Biochemist: The target is an N-acetyltransferase from Lactobacillaceae: MIQLPKNIYFVIDARCGDYQRVAELLNQFGLNDGDENVQRATFNASHGVAFLYDGDRLIGCGRVLSDGISQAAIYNIAIDVGYHGQHLGQALMQHFIERYRACNIILYTHPETIGWYEKIGFHKMNTGLAIFAPSSAAWMQSEGFFE
The starting nanobody, numbered sequentially, is: DVQLVESGGGLVQAGGSLRVSCAASGRTSSIYTMGWFRQAPGKEREFVAAIILSSGTTYYADSVKGRFTISRDSAKNTVYLQMNSLKPEDTAVYYCAAYLFGGGGIASAVGDLAYWGQGTQVTVSS

Folding the sequences together gives this model.
């Protein structure tokens, strides 16, 4: 279990998210598919959320779509680039893995990052199937998300 | 794959300047963000600076703001770190990092997802 630095703490209430910062964090890594209002809406529609704060500054985020019973899908995991190297991404993932341990937990990620998730307990799924939205499908195909 | 090669490290006196560079090769079209981290002996690796290649937006650790500048070349596959007003506490191995596109809505680029270079030593003598 990764322990957080003393000044960094979790917030799990979607109403307490700083969604301008969420959009900025996602944008640092090309993960932002909408503005502050889109991020507020998607996070508030999620069964679970987690934010990492350093004081009053949001520095990490993630959300889970789930029934809370059997299935969970993880989305929008991002740590402020200035806070990388402190295992905060692993801490955030461990939080969700523990919280949803009774569920099948799934995600999809860039092919080059699969190995990282395997190191924290995920298995490469041989039978995954998806229809990706037209707005992103061409880029995802060119990057190798699907054939 | 992506390969990162740092260069430009060396020995410099306190108050001096040094420029390090990182050249990316291989699948460079997939790189979204590049940056610099450093690790002093006996310490954890820490963030220094980053730049979004497409927009030029930059980020700096508080300890280097005003002294260090990150920039990119026009081809967006080489980044530079100009280090001015160097202090002995800046002594470290400087590592280049590259982050790939995450594709919207996906579990994302966390600190351990970067490609890393081999590092270049910067030593600041008093």
């Amino acid at each position: 279990m990764i322990q957080l630095p003393k000044n960094i703490y979790f917030v799990i209430d979607a109403r307490c998210g700083d969604y301008q910062r969420v959009a900025e964090l996602l944008n640092q890594f090309g993960l932002n598919d909408g503005d502050e209002n889109v991020q507020r809406a998607t996070f508030n529609a999620s069964h679970g959320v987690a934010f990492l704060y350093d004081g009053d500054r949001l520095i990490g985020c993630g959300r889970v779509l789930s029934d809370g019973i059997s299935q969970a899908a993880i989305y929008n995991i991002a740590i402020d680039v200035g806070y990388h190297g402190q295992h905060l991404g692993q801490a955030l993932m461990q939080h969700f893995i523990e919280r949803y341990r009774a569920c099948n937990i799934i995600l999809y990620t860039h092919p080059e990052t699969i190995g990282w998730y395997e190191k924290i307990g995920f298995h490469k799924m041989n039978t995954g199937l998806a229809i990706f939205a037209p707005s992103s499908a061409a880029w995802m195909q060119s990057e190798g998300f699907f054939e | 794959d992506v390969q990162l090669v740092e260069s430009g490290g060396g020995l410099v006196q306190a108050g001096g300047s040094l420029r390090v560079s990182c050249a990316a090769s291989g699948r460079t079209s997939s790189i979204y963000t590049m940056g610099w981290f450093r690790q002093a002996p006996g310490k954890e690796r820490e963030f220094v600076a980053a730049i979004i290649l497409s927009s030029g937006t930059t980020y700096y650790a508080d300890s280097v703001k005003g002294r260090f500048t990150i920039s990119r070349d026009s081809a967006k596959n080489t980044v530079y770190l100009q280090m001015n007003s160097l202090k002995p506490e800046d002594t470290a191995v400087y590592y280049c990092a590259a982050y790939l596109f995450g594709g919207g809505g996906i579990a994302s680029a966390v600190g351990d997802l970067a490609y890393w270079g081999q590092g270049t030593q910067v030593t600041v003598s008093s």

Structural biologist: All structures and outcomes here are computed, with each effect reflecting a prediction of the interface rather than a measurement.

Biochemist: What does A50S+Y59K do in CDR2?

Structural biologist: Binder Ala50 and Tyr59 both rest against target Val81, and Tyr59 also against Gln28. The variant is predicted to bind far worse. No reliable pose emerges; more polar side chains may suit Val81 poorly, but either substitution could be responsible.

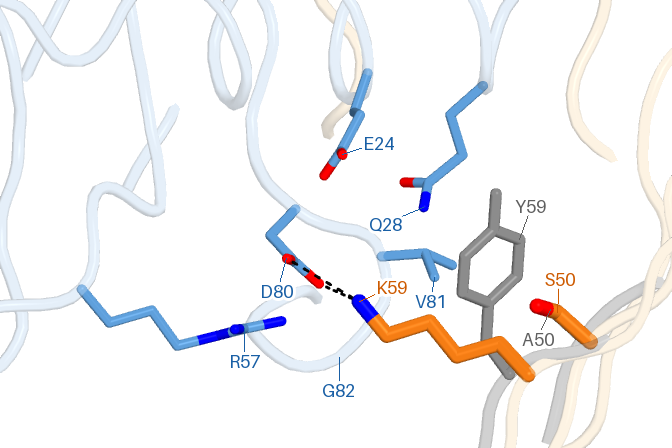
A50S+Y59K near target Gln28 and Val81, with old side chains gray, new ones orange and target residues blue. Throughout, dashed lines are the polar contacts of just the one model drawn; only those that persist from model to model count as bonds in the text.

Biochemist: And T33S+L100E?

Structural biologist: Thr33 in CDR1 hydrogen-bonds to the target's Gln28 backbone, while Leu100 in CDR3 lies against target Glu112. This pair underperforms badly in silico. Its placement is uncertain, though repulsion between the two glutamates is plausible.

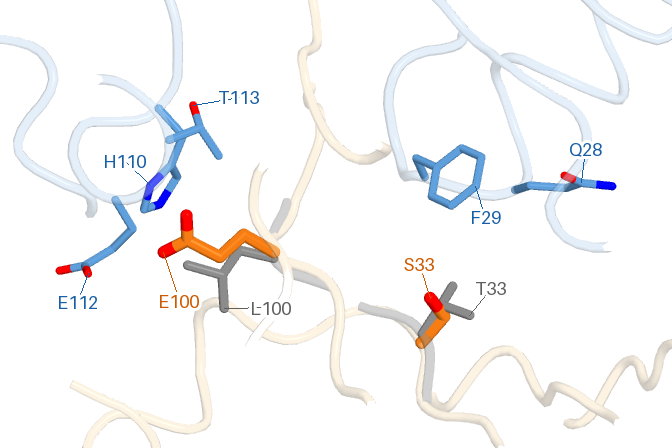
T33S+L100E with target Gln28, Phe29 and Glu112.

Biochemist: What about T33L alone?

Structural biologist: It replaces the same threonine that bonds to target Gln28, and is predicted to bind better, becoming the working design. Leu33 packs against target Phe29 and Val81, probably gaining more from hydrophobic burial than the hydrogen bond supplied. Binder Tyr32 adds a hydrogen bond to target Asn27, while binder Ala50 leaves Val81.

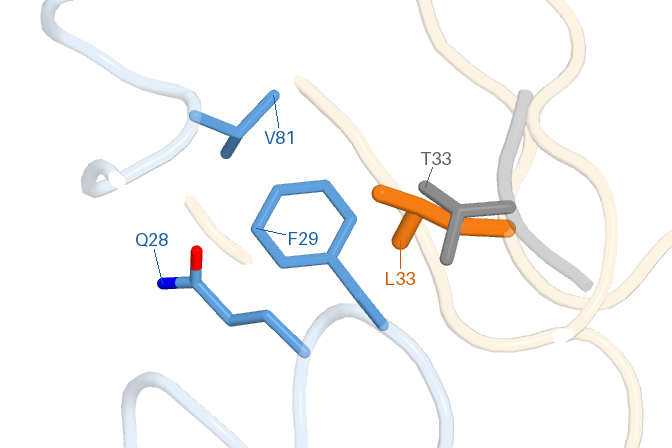
T33L with target Gln28, Phe29 and Val81.

Biochemist: How does G105S fare?

Structural biologist: Gly105 in CDR3 only grazes target Tyr75, Asn76 and Tyr108. Predicted binding is essentially unchanged, so glycine stays. Serine brushes those residues and Ile74, apparently fitting without adding anything firm.

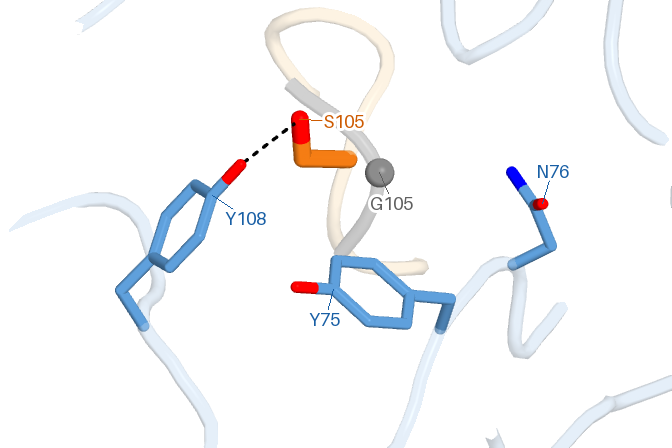
G105S with target Tyr75, Asn76 and Tyr108.

Biochemist: What happens with Y32E?

Structural biologist: Tyr32 in CDR1 hydrogen-bonds to target Asn27 and covers Gln28, Phe29 and Gly30. The substitution is predicted to destabilize the complex. Glutamate keeps only Gly30, and although binder Ile52 now reaches target Gln28, that seemingly cannot replace the broad ring and its hydrogen bonds.

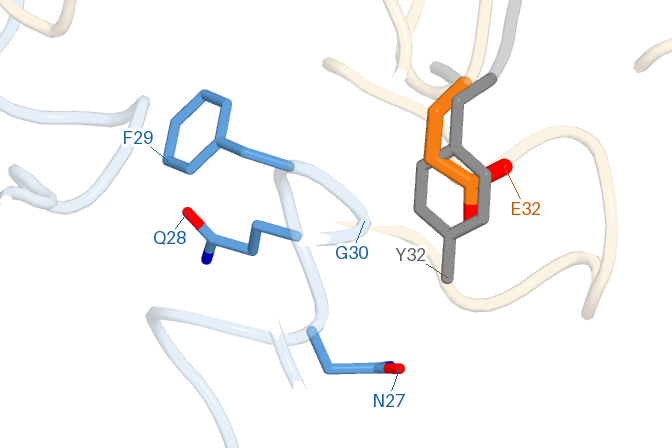
Y32E with target Asn27, Gln28, Phe29 and Gly30.

Biochemist: And Y59H+G103R?

Structural biologist: Tyr59 now packs against target Gln28, and Gly103 in CDR3 skims target Leu31 and Trp139. Much worse binding is predicted. His59 keeps Gln28 and Arg103 meets Trp139, but CDR1 loses Arg27's salt bridge to target Glu143, Tyr32's bond to Asn27 and Leu33's contact with Phe29. A bulky residue at 103 may displace the binder.

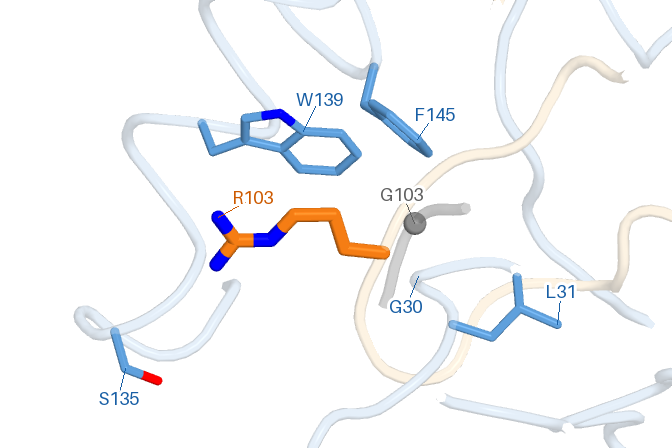
G103R with target Leu31, Trp139 and Phe145.

Biochemist: What of I106V+A107Q, further along CDR3?

Structural biologist: Ile106 sits against target Tyr108 and Thr109; Ala107 lightly touches target Ile77, Thr109 and Tyr117. In silico it is about level, and neither is kept. Valine holds only Tyr108, glutamine makes just glancing contacts, and small shifts elsewhere may cancel out.

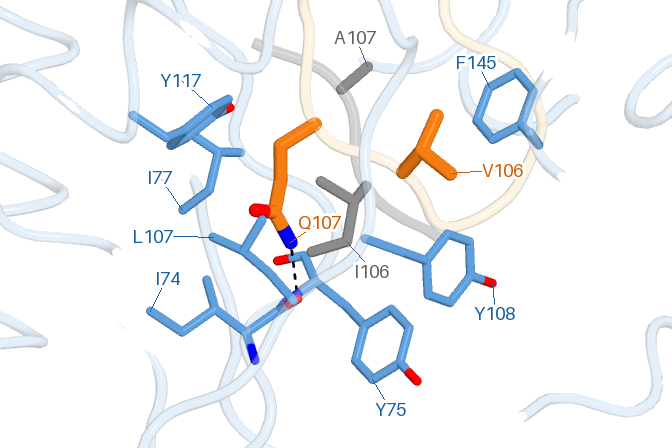
I106V+A107Q with target Ile77, Tyr108 and Tyr117.

Biochemist: How about Y59M+G103D?

Structural biologist: Again these are the tyrosine on target Gln28 and the glycine near target Leu31 and Trp139. The variant is predicted to destabilize the complex severely. Met59 retains Gln28 and Asp103 meets Trp139 and Phe145, but the same salt bridge and Tyr32 bond disappear, as does binder Tyr99's contact with target Phe29. Opposite charges at 103 faring alike suggests crowding, though both variants also remove Tyr59.

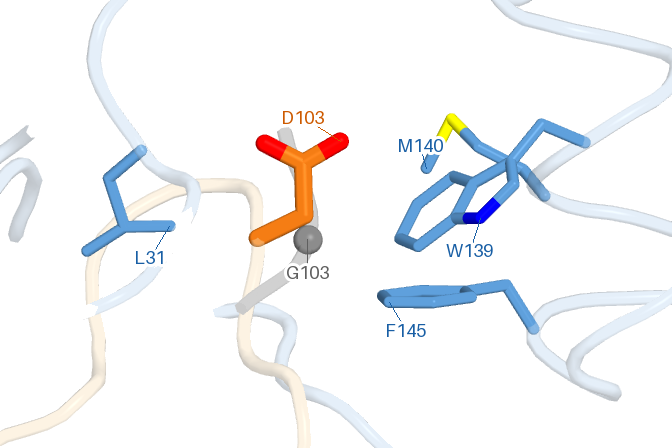
G103D with target Leu31, Trp139 and Phe145.

Biochemist: What does I52Y+G104F give?

Structural biologist: Ile52 in CDR2 contacts target Asn27, and Gly104 in CDR3 just reaches target Leu31, Asp33 and Tyr108. It underperforms by a wide margin in silico. Without a trustworthy pose, I can only suspect that one or both rings lack room.

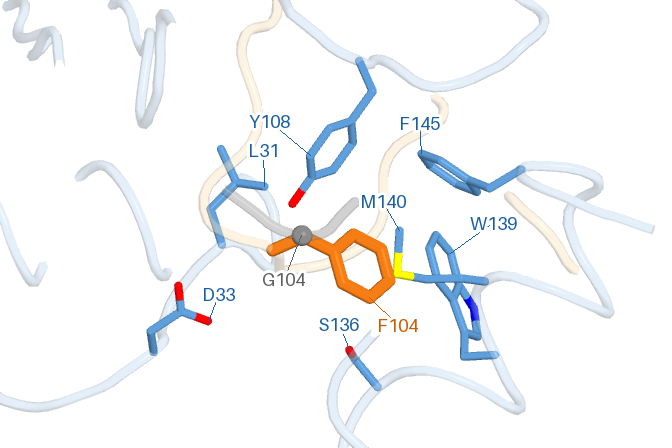
G104F with target Leu31, Asp33 and Tyr108.

Biochemist: And F101Y+I106V?

Structural biologist: Phe101 in CDR3 leans on target Trp139, and Ile106 on target Tyr108 and Thr109. The prediction hardly moves, and the working design stands. Both replacements preserve those contacts, as similar side chains often do, although binder Tyr32 loses a bond to target Asn27.

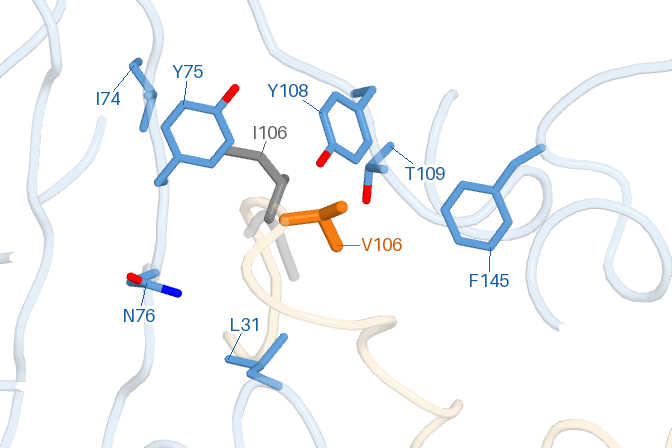
I106V with target Tyr108 and Thr109.

Biochemist: What about I106A+G111A?

Structural biologist: Besides the isoleucine on target Tyr108 and Thr109, this changes CDR3's Gly111, whose backbone hydrogen-bonds to target His84. The pair outperforms in silico and is carried forward. Ala106 retains only Tyr108, while Ala111 keeps its bond and adds packing against His84. The added methyl may fill a gap, or the smaller residue 106 may let the loop settle; neither is isolated.

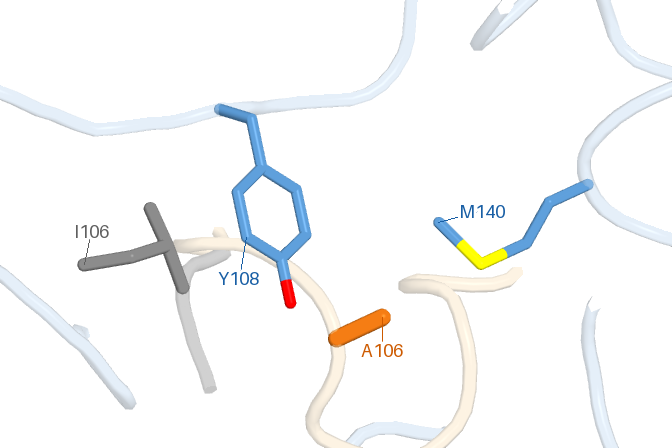
I106A with target Tyr108 and Met140, the old binder laid onto the new pose.

Biochemist: How does L100F+A107G compare?

Structural biologist: Leu100 contacts target His110 and Glu112, while Ala107 grazes target Leu31, Tyr108 and Thr109. Predicted binding stays about the same, so neither is adopted. Phenylalanine keeps leucine's partners and Gly107's backbone hydrogen-bonds to target Thr109 and Tyr117, but binder Phe101 leaves target Gly30, perhaps offsetting that gain.

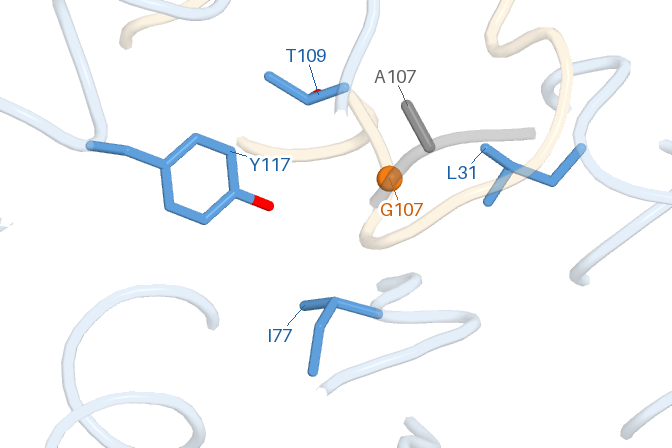
A107G with target Thr109 and Tyr117, the old binder laid onto the new pose.

Biochemist: And L100G+G105K?

Structural biologist: Leu100 has those same target partners, and Gly105 skims target Leu31, Tyr75 and Asn76. This variant is predicted to bind much worse. Gly100 makes no lasting contact, and binder Arg27 and Ser30 lose hydrogen bonds to target Glu143. New contacts, including a backbone bond from Lys105 to target Tyr108, apparently cannot compensate. Losing leucine's packing or accommodating lysine could each be costly.

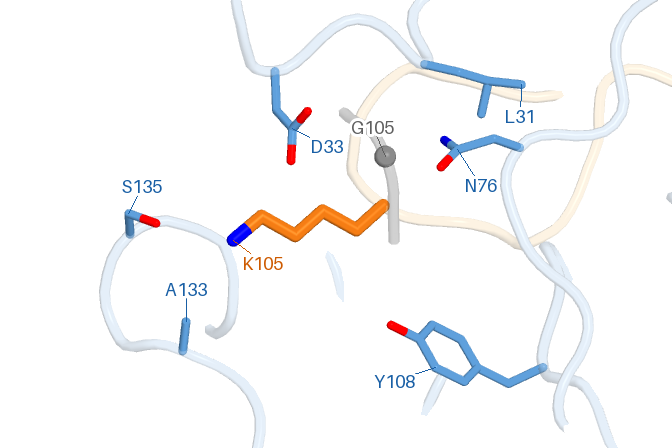
G105K with target Leu31, Asn76 and Tyr108.

Biochemist: What happens with S30T+L100E?

Structural biologist: Ser30 in CDR1 hydrogen-bonds to target Glu143, and Leu100 rests on target His110 and Glu112. Strong destabilization of the complex is predicted. Thr30 scarcely reaches Glu143, binder Arg27 loses its bond to that residue's backbone, and Glu100 sits against Glu112. Charge repulsion would fit both L100E variants, though each carries another substitution.

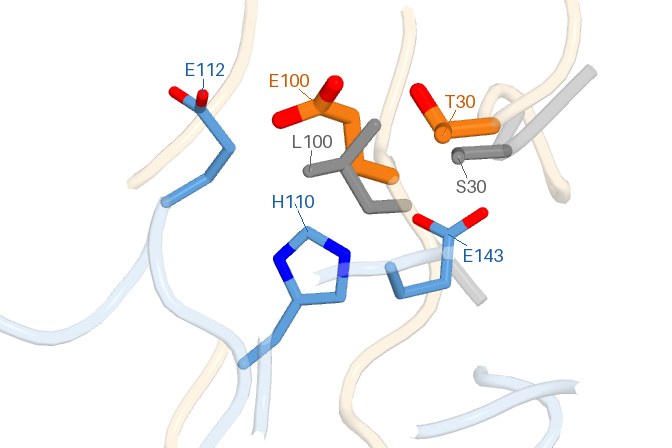
S30T+L100E with target His110, Glu112 and Glu143.

Biochemist: What about L33A+A111V?

Structural biologist: Leu33 covers target Phe29 and Val81, while Ala111 packs against and bonds to target His84. In silico, the variant underperforms heavily. There is no dependable pose, but alanine may leave the hydrophobic patch uncovered, and valine may crowd His84.

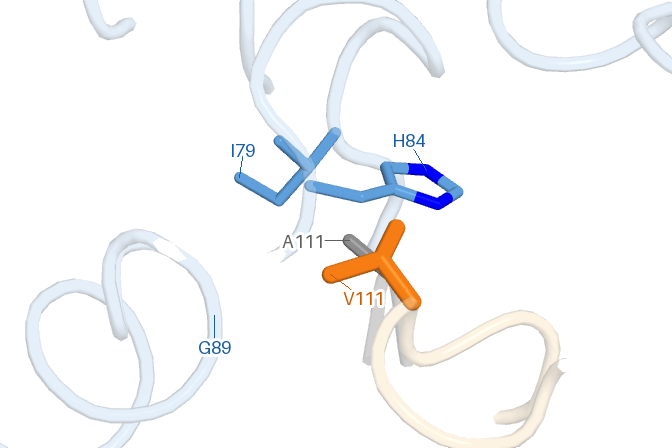
A111V with target Ile79, His84 and Gly89.

Biochemist: And F101R+A107G?

Structural biologist: Phe101 lies against target Gly30 and Trp139, and Ala107 only brushes target Leu31, Tyr108 and Thr109. The pair is predicted to stabilize the complex and joins the working design. Arg101 keeps both partners, possibly adding a cation–π interaction with Trp139. Gly107 again bonds to Thr109 and Tyr117, and the backbones of binder Gly105 and Ala106 gain bonds to target Tyr108, Asn76 and Ile77. The loop seems to seat more closely, but A107G brought no net gain alongside L100F, so neither substitution earns sole credit.

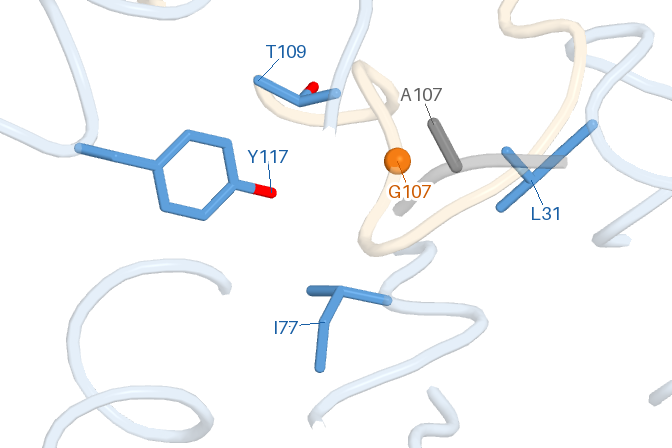
A107G with target Leu31, Ile77, Thr109 and Tyr117, the old binder laid onto the new pose.

Biochemist: Which design comes out best overall?

Structural biologist: T33L+F101R+I106A+A107G+G111A, which is predicted to bind far better than the start, with a confidently modelled interface: DVQLVESGGGLVQAGGSLRVSCAASGRTSSIYLMGWFRQAPGKEREFVAAIILSSGTTYYADSVKGRFTISRDSAKNTVYLQMNSLKPEDTAVYYCAAYLRGGGGAGSAVADLAYWGQGTQVTVSS

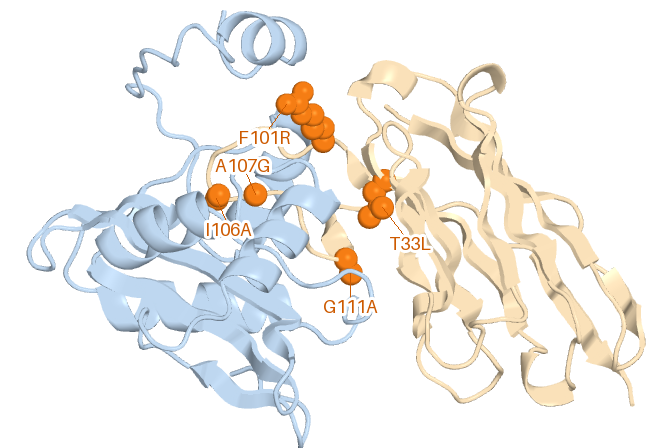
The final complex, with the target pale blue, the binder pale orange and side chains differing from the start as orange spheres.

Biochemist: So what does this target want from a binder?

Structural biologist: The predictions favor hydrophobic cover over target Phe29, Val81 and His84, supplied by binder Leu33, Phe37, Phe47 and Tyr99, with tyrosine at 32 spanning target Asn27 to Gly30. These single substitutions at 32 and 33 give the clearest evidence.

The rest is inferred from paired substitutions and modelled contacts. Binder Arg27 and Ser30 complement the acidic target Glu143, with Arg27 also reaching Glu112. Position 100 suits leucine or phenylalanine, and 101 an arginine or aromatic ring against target Trp139. Small residues from 103 to 107 appear to let the CDR3 backbone bond to target Gly30, Asn76, Ile77, Tyr108, Thr109 and Tyr117, while alanine fits at 111 beside His84.

The predictions argue against glutamate at 32 and, less directly, against an acid or glycine at 100, bulky replacements for the glycines at 103 to 105, shrinking Leu33, enlarging Ala111 and giving up Tyr59.